Q: What surface does this binder cover on HsaB, the reductase subunit of a flavin-dependent monooxygenase? The binder is a 63-residue miniprotein.

The target sequence is: MFVRAVEAPVSNAPSRPATAPRGLPADQFLPLAAALPTGVSVVTSLNVLGAPMGMTSGAVCSLSCEPPLMLVCMGERSRTLTAVLGHGAFCVNVLAADATTLAERFAGRGADKFAGVSWRPGRAGAPVLTEHTVAHLACEVLRTVDGGDHTMVIGLVVEGDGRPDVLPLLYHRRRYAGFPPPP

The starting binder sequence is: GDVEFEGMTLNPKERKEMIEALEKTLIYLEKRSEKYPDPKDPIAIMIDAAMIQAEEYLIELKK

Here is the predicted structure of the unmutated complex.
Amino acid sequence: MFVRAVEAPVSNAPSRPATAPRGLPADQFLPLAAALPTGVSVVTSLNVLGAPMGMTSGAVCSLSCEPPLMLVCMGERSRTLTAVLGHGAFCVNVLAADATTLAERFAGRGADKFAGVSWRPGRAGAPVLTEHTVAHLACEVLRTVDGGDHTMVIGLVVEGDGRPDVLPLLYHRRRYAGFPPPP
Amino acid sequence: GDVEFEGMTLNPKERKEMIEALEKTLIYLEKRSEKYPDPKDPIAIMIDAAMIQAEEYLIELKK
């Protein structure tokens, strides 16, 4: 949802067919989906050239404890999805309350999202962002599930680390806010 | 001389390093492919696409 809200411009979506509408039109669906608050992560991997790839996502959840699985939903045309599936490994970088600028950078379409960003190679080389994060989870791709215009990527968590005293960034109705909000 | 590749200008040392990295990437992808033998698996399809892209890049860089 987060990726759609940031990357979707205002749209004059065409009318639905008259005979069998199959769901809520996008211009009605998107504001409702945006009401669901999320955490904010940057999902990172490597492309075929070994260059870092990354995208901001709020469509991330823990799926399972045993085995330890993460679920990440990525747009079907995302260059980062291509990198994740080709490389077979990715990192979920959970963003800190002060990370709005970082979230906006990786939600954008800029040519070099990693310029000026502090990061190191992690497990299988997938980038670990070293500042403005609560935690990172290094994942191996296990499988995918088709989800319409997104792909559900299921990853096995093989390594990770966290900063227990760092509070997270939240996203709601296309706005970022640190948790907890000020009094 | 320098070559143009994917929007980069590469000197002969950088060109050689890129070729070596792509060759290592192909070995890695071939090993991953063995874990996904079903050609209809979306992961297998994407591994094959990545291998094709790496091979095309190698052909370009080795001209």

A: It covers a target loop carrying V48 and L49, the end of a helix around L85, G86 and H87, and a strand from V141 to T144. All structures and binding effects here are computed, and none is measured. Each candidate is compared with the reference, meaning the best design so far.

Q: Does predicted binding go up, go down or stay flat after I47T?

A: Down, by a lot. I47, in the binder's second helix, only grazes target L85 and G86, yet with threonine there is no reliable model of the complex. Threonine is shorter, more polar and a weaker helix former, but such light contacts do not explain so large a loss. The starting design remains the reference.

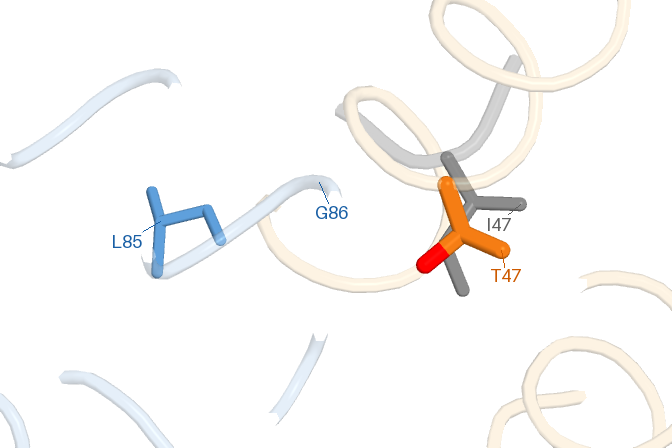
Binder substitution I47T beside target L85 and G86, with the old side chain in gray, the new one in orange and target residues in blue. These views use one predicted model apiece and draw its polar contacts as dashes; some don't hold up in repeat predictions, and the text doesn't count them.

Q: Would Y57Q be likely to compromise the binder's hold on the target?

A: Yes, the predicted hold is far weaker. Binder Y57, also in the second helix, rests against target V48 and L49. Glutamine replaces a broad aromatic face with a flexible polar side chain, probably a poor cover for these hydrophobic residues. The binder can no longer be placed with confidence, and the substitution is dropped.

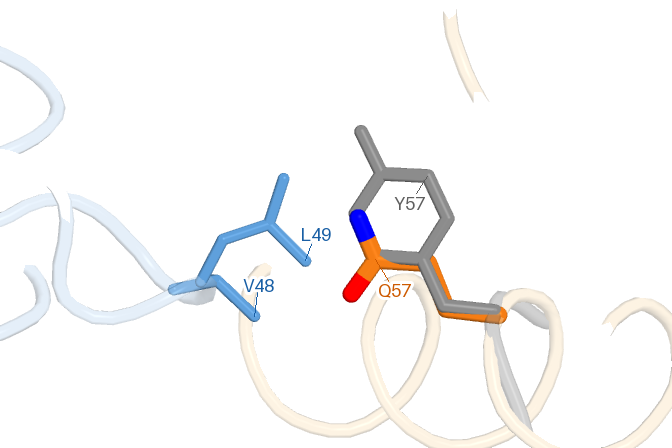
Y57Q laid onto the earlier design's pose, with target V48 and L49.

Q: Could E6F boost affinity for the target?

A: No, it is predicted to reduce binding sharply. E6 lies in a binder loop at the fringe of target L49. Phenylalanine might seem a natural neighbour for leucine, but this candidate has no dependable bound arrangement and is set aside. The faint original contact does not reveal why.

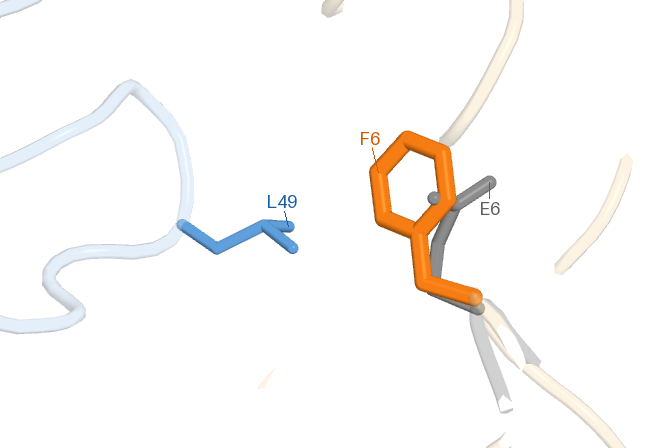
E6F laid onto the earlier design's pose, next to target L49.

Q: Is binding with Y57I increased, decreased or unchanged?

A: Decreased in the prediction, so tyrosine stays. Isoleucine is hydrophobic, yet the packing against target V48 and L49 gives way to an uncertain placement of the binder. Together with Y57Q, this suggests that the position needs the ring's reach or shape as well as a nonpolar surface.

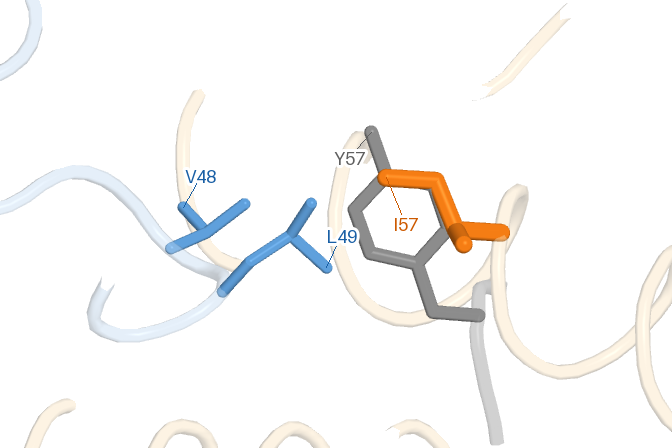
Y57I beside target V48 and L49.

Q: Up, down or flat: where does binding go after I47Q?

A: Up, by the prediction. Where isoleucine only brushes the target helix, glutamine lies against G86 and hydrogen-bonds to the backbone of G86 and H87. Helix ends often expose backbone groups, and a long amide side chain can plausibly reach them where threonine cannot.

Other binder residues adjust too. T25 gains a hydrogen bond to the backbone of target V48, and Y28 meets target A124. R32 trades its backbone bonds with target L85 and G86 for one with H87, while losing its packing on H87. This candidate becomes the reference.

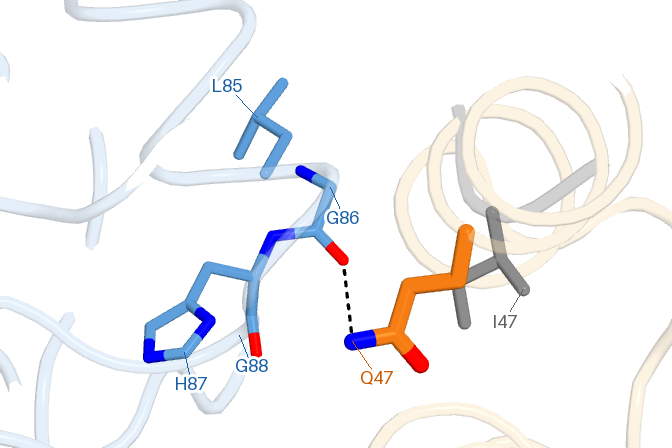
I47Q with target L85, G86, H87 and G88.

Q: Would M18F loosen the binder's grip?

A: Yes, the modelled grip is much weaker. M18, in the binder's first helix, sits against target L49, and with phenylalanine no convincing complex emerges. Methionine can bend around a neighbour, whereas a rigid ring may not fit the same space. M18 is kept.

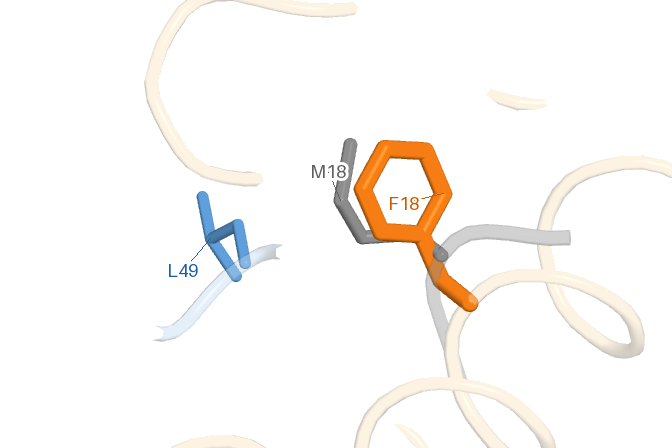
M18F next to target L49.

Q: Could Y28D strengthen binding?

A: No, it is expected to weaken it. Y28, in the binder's first helix, hydrogen-bonds to target H87, including its backbone, and leans on H87 and A124. The much shorter aspartate keeps no lasting contact with the target. Binder M18 and L22 also lose target L49, and T25 loses its bond to V48, so the tyrosine may help seat the whole helix. The reference is unchanged.

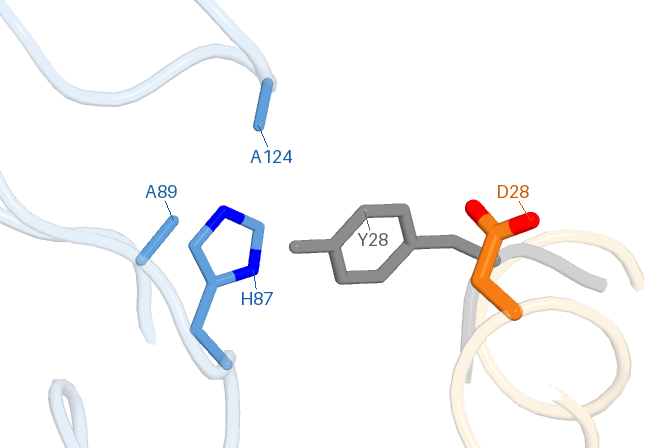
Y28D with target H87, A89 and A124.

Q: How would you classify binding after M46N: increased, decreased or unchanged?

A: Essentially unchanged, as computed. M46, in the binder's second helix, touches target T82 and L85, while asparagine keeps only L85. The T82 contact apparently adds little. With no gain, the reference keeps methionine.

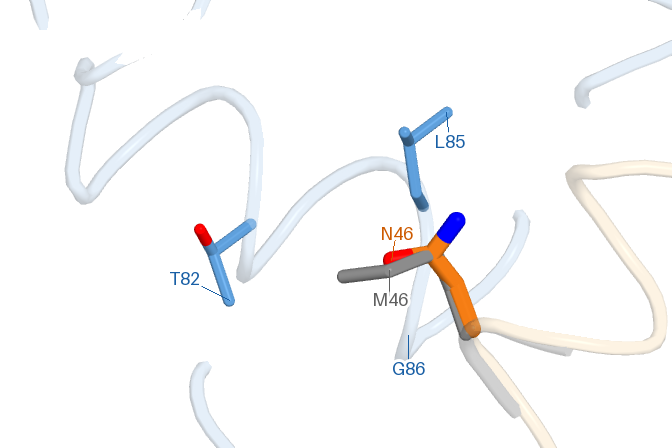
M46N with target T82, L85 and G86.

Q: With Q47 now present, is binding up, down or flat after Y57Q?

A: Far down again in the prediction. Without the binder's ring against target V48 and L49, the bound position is once more uncertain. The gain at the target helix does not appear to compensate for a loss at the loop, and Y57 stays.

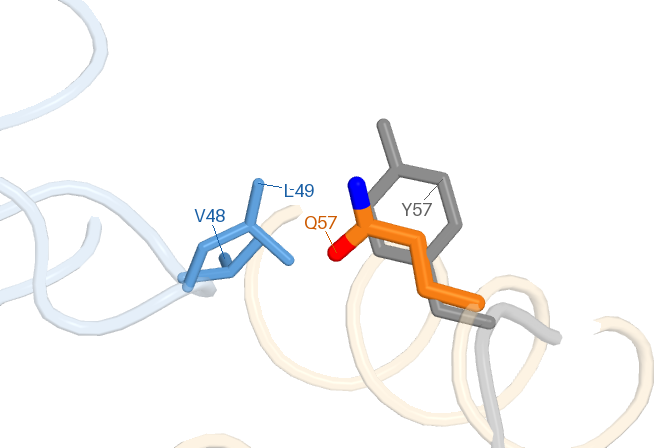
Y57Q laid onto the earlier design's pose, beside target V48 and L49.

Q: Is P42K likely to compromise the hold?

A: Unlikely; the hold is predicted to tighten. P42, early in the binder's second helix, makes only glancing contact with target T144. Lysine forms salt bridges with target E76 and D146, hydrogen-bonds to T151 and lies along L85. Both parts of the side chain seem useful, with the positive tip meeting an acidic patch and the hydrocarbon stem covering leucine. The reference now carries P42K+I47Q.

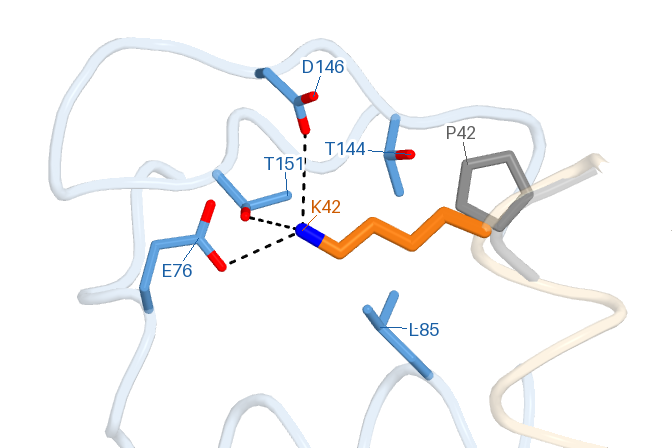
P42K with target E76, L85, T144, D146 and T151.

Q: Could M46W raise the affinity?

A: No, the computed binding falls. Tryptophan touches target T82 and L85 just as methionine does, while binder I43 gains contact with target L85 and loses R143. The extra bulk reaches no new partner and may push a neighbour out of place. It is not carried forward.

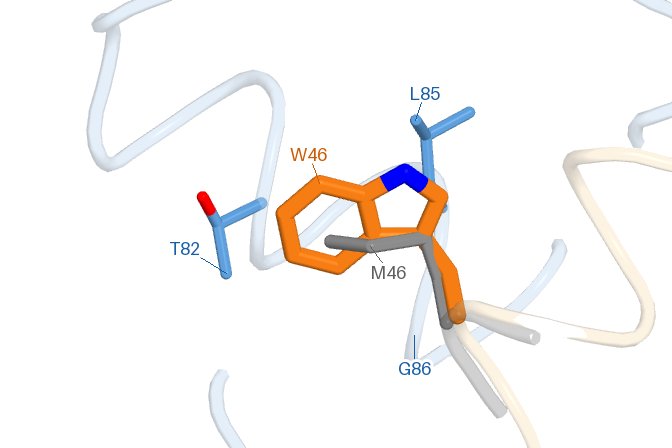
M46W with target T82, L85 and G86.

Q: Does A21H leave binding increased, decreased or unchanged?

A: Increased, according to the prediction. A21, in the binder's first helix, scarcely reaches target L49. Histidine rests on that leucine and hydrogen-bonds to the backbone of V48, L49 and G50. A ring with polar nitrogens plausibly suits a loop that offers both greasy side chains and exposed backbone.

Binder E6 also settles against L49, while L22 loses that contact and T25 loses its bond to V48. The reference becomes A21H+P42K+I47Q.

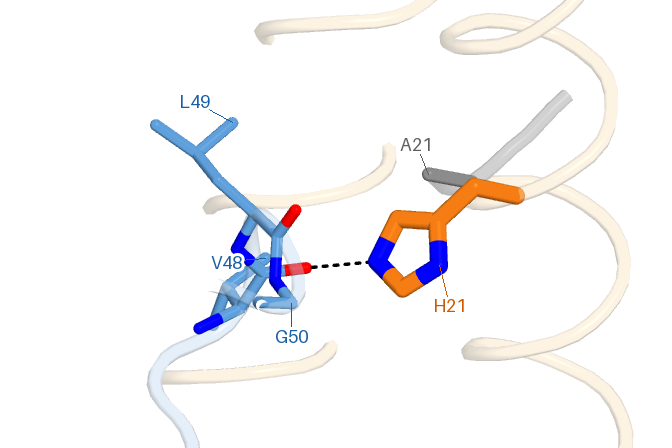
A21H with target V48, L49 and G50.

Q: Does M46A send binding up or down, or leave it flat?

A: About flat, as modelled. Alanine still touches target L85 but not T82. The binder also loses the contacts of Y28 with A124 and A50 with G86, and the salt bridge from K35 to target E140, at no clear cost. Not every contact in a structure need contribute much. The reference retains M46.

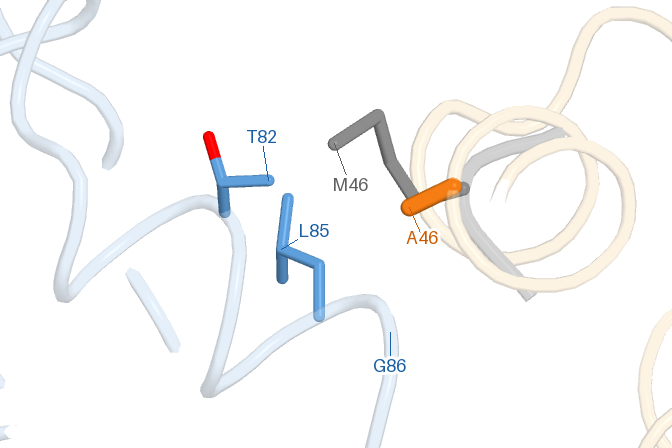
M46A with target T82, L85 and G86.

Q: Would F5I weaken the hold on the target?

A: Yes, that is the prediction. F5, in the binder's first strand, presses against target L49, which isoleucine hardly reaches. Binder H21 also loses its bond to the L49 backbone. New bonds from binder R32 and Y36 to the backbone of target V141 and L142, respectively, apparently do not make up for the poorer fit at the loop. F5 stays.

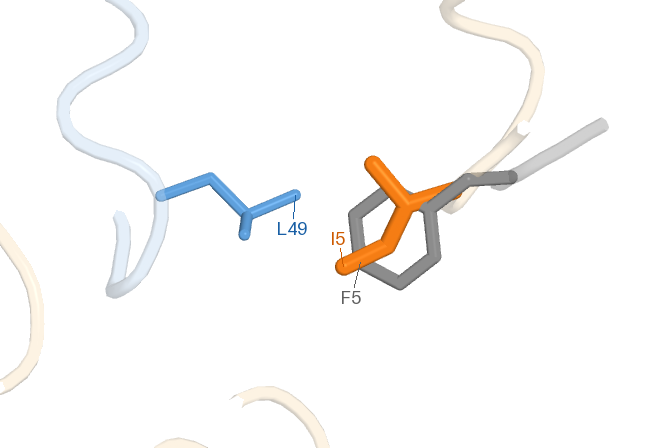
F5I next to target L49.

Q: Could K42P improve binding?

A: No, predicted binding drops. Restoring proline removes the salt bridges to target E76 and D146, the bond to T151 and the contact with L85, leaving only a light touch on T144. The reversal supports the value of lysine here, and K42 is kept.

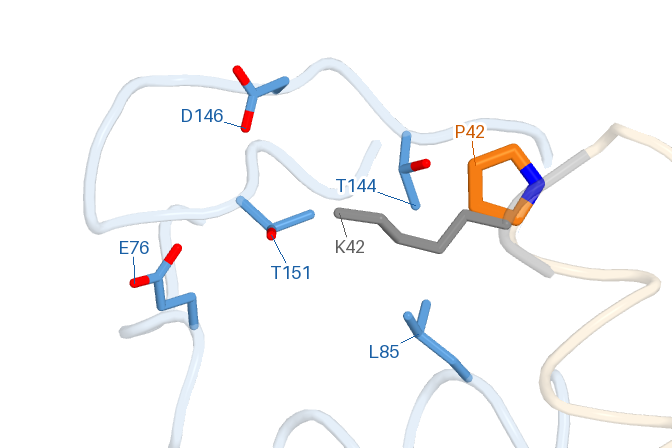
K42P with target E76, L85, T144, D146 and T151.

Q: Is the effect of T25S an increase, a decrease or no change?

A: A predicted decrease, so T25 remains. At this position in the binder's first helix, threonine and serine both just skim target V48. Binder Y28 loses target A124, but that also happens with M46A without a clear penalty, so the contacts do not explain the result. Threonine's methyl group may support local packing.

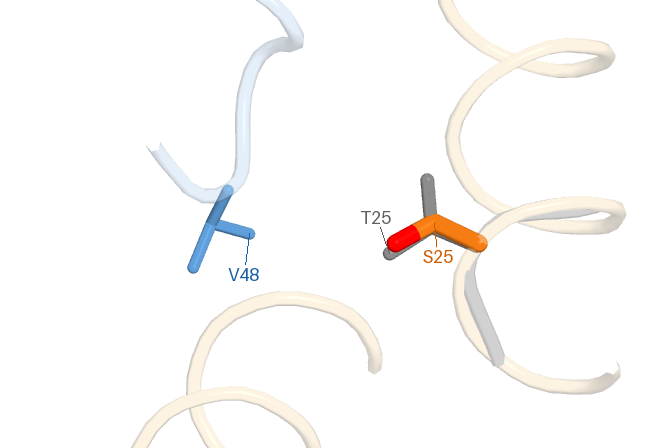
T25S next to target V48.

Q: Which design ranks best overall?

A: The one carrying A21H+P42K+I47Q. Its predicted binding is far better than that of the starting design, and its interface is modelled with confidence.

Its sequence is: GDVEFEGMTLNPKERKEMIEHLEKTLIYLEKRSEKYPDPKDKIAIMQDAAMIQAEEYLIELKK

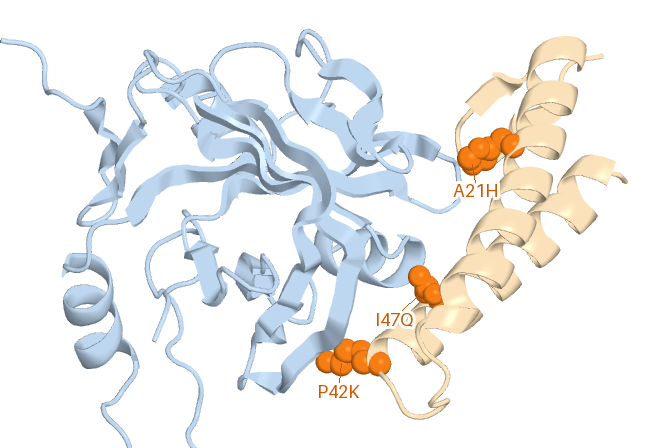
The whole final complex, with the target in pale blue, the binder in pale orange and the side chains changed by A21H+P42K+I47Q as orange spheres.

Q: What does this target want from a binder?

A: The predictions favor close cover of the target's V48 and L49 loop by aromatic F5 and Y57 and flexible M18, with H21 adding backbone hydrogen bonds. At the target's helix end, they favor tyrosine at binder position 28 and a long polar side chain, glutamine, at 47, although in the final model Q47 keeps only its contact with G86 and not its hydrogen bonds. For the acidic patch at target E76 and D146, they favor a long, positively charged lysine at binder position 42.

Binder position 46 is more tolerant, accepting methionine, asparagine or alanine, but bulky tryptophan is disfavored. The predictions also argue against removing the rings at binder positions 5, 28 and 57, putting phenylalanine at 6 or 18, or using proline at 42. Serine at 25 and threonine at 47 are best avoided too, which shows that a position with little target contact is not necessarily free to change.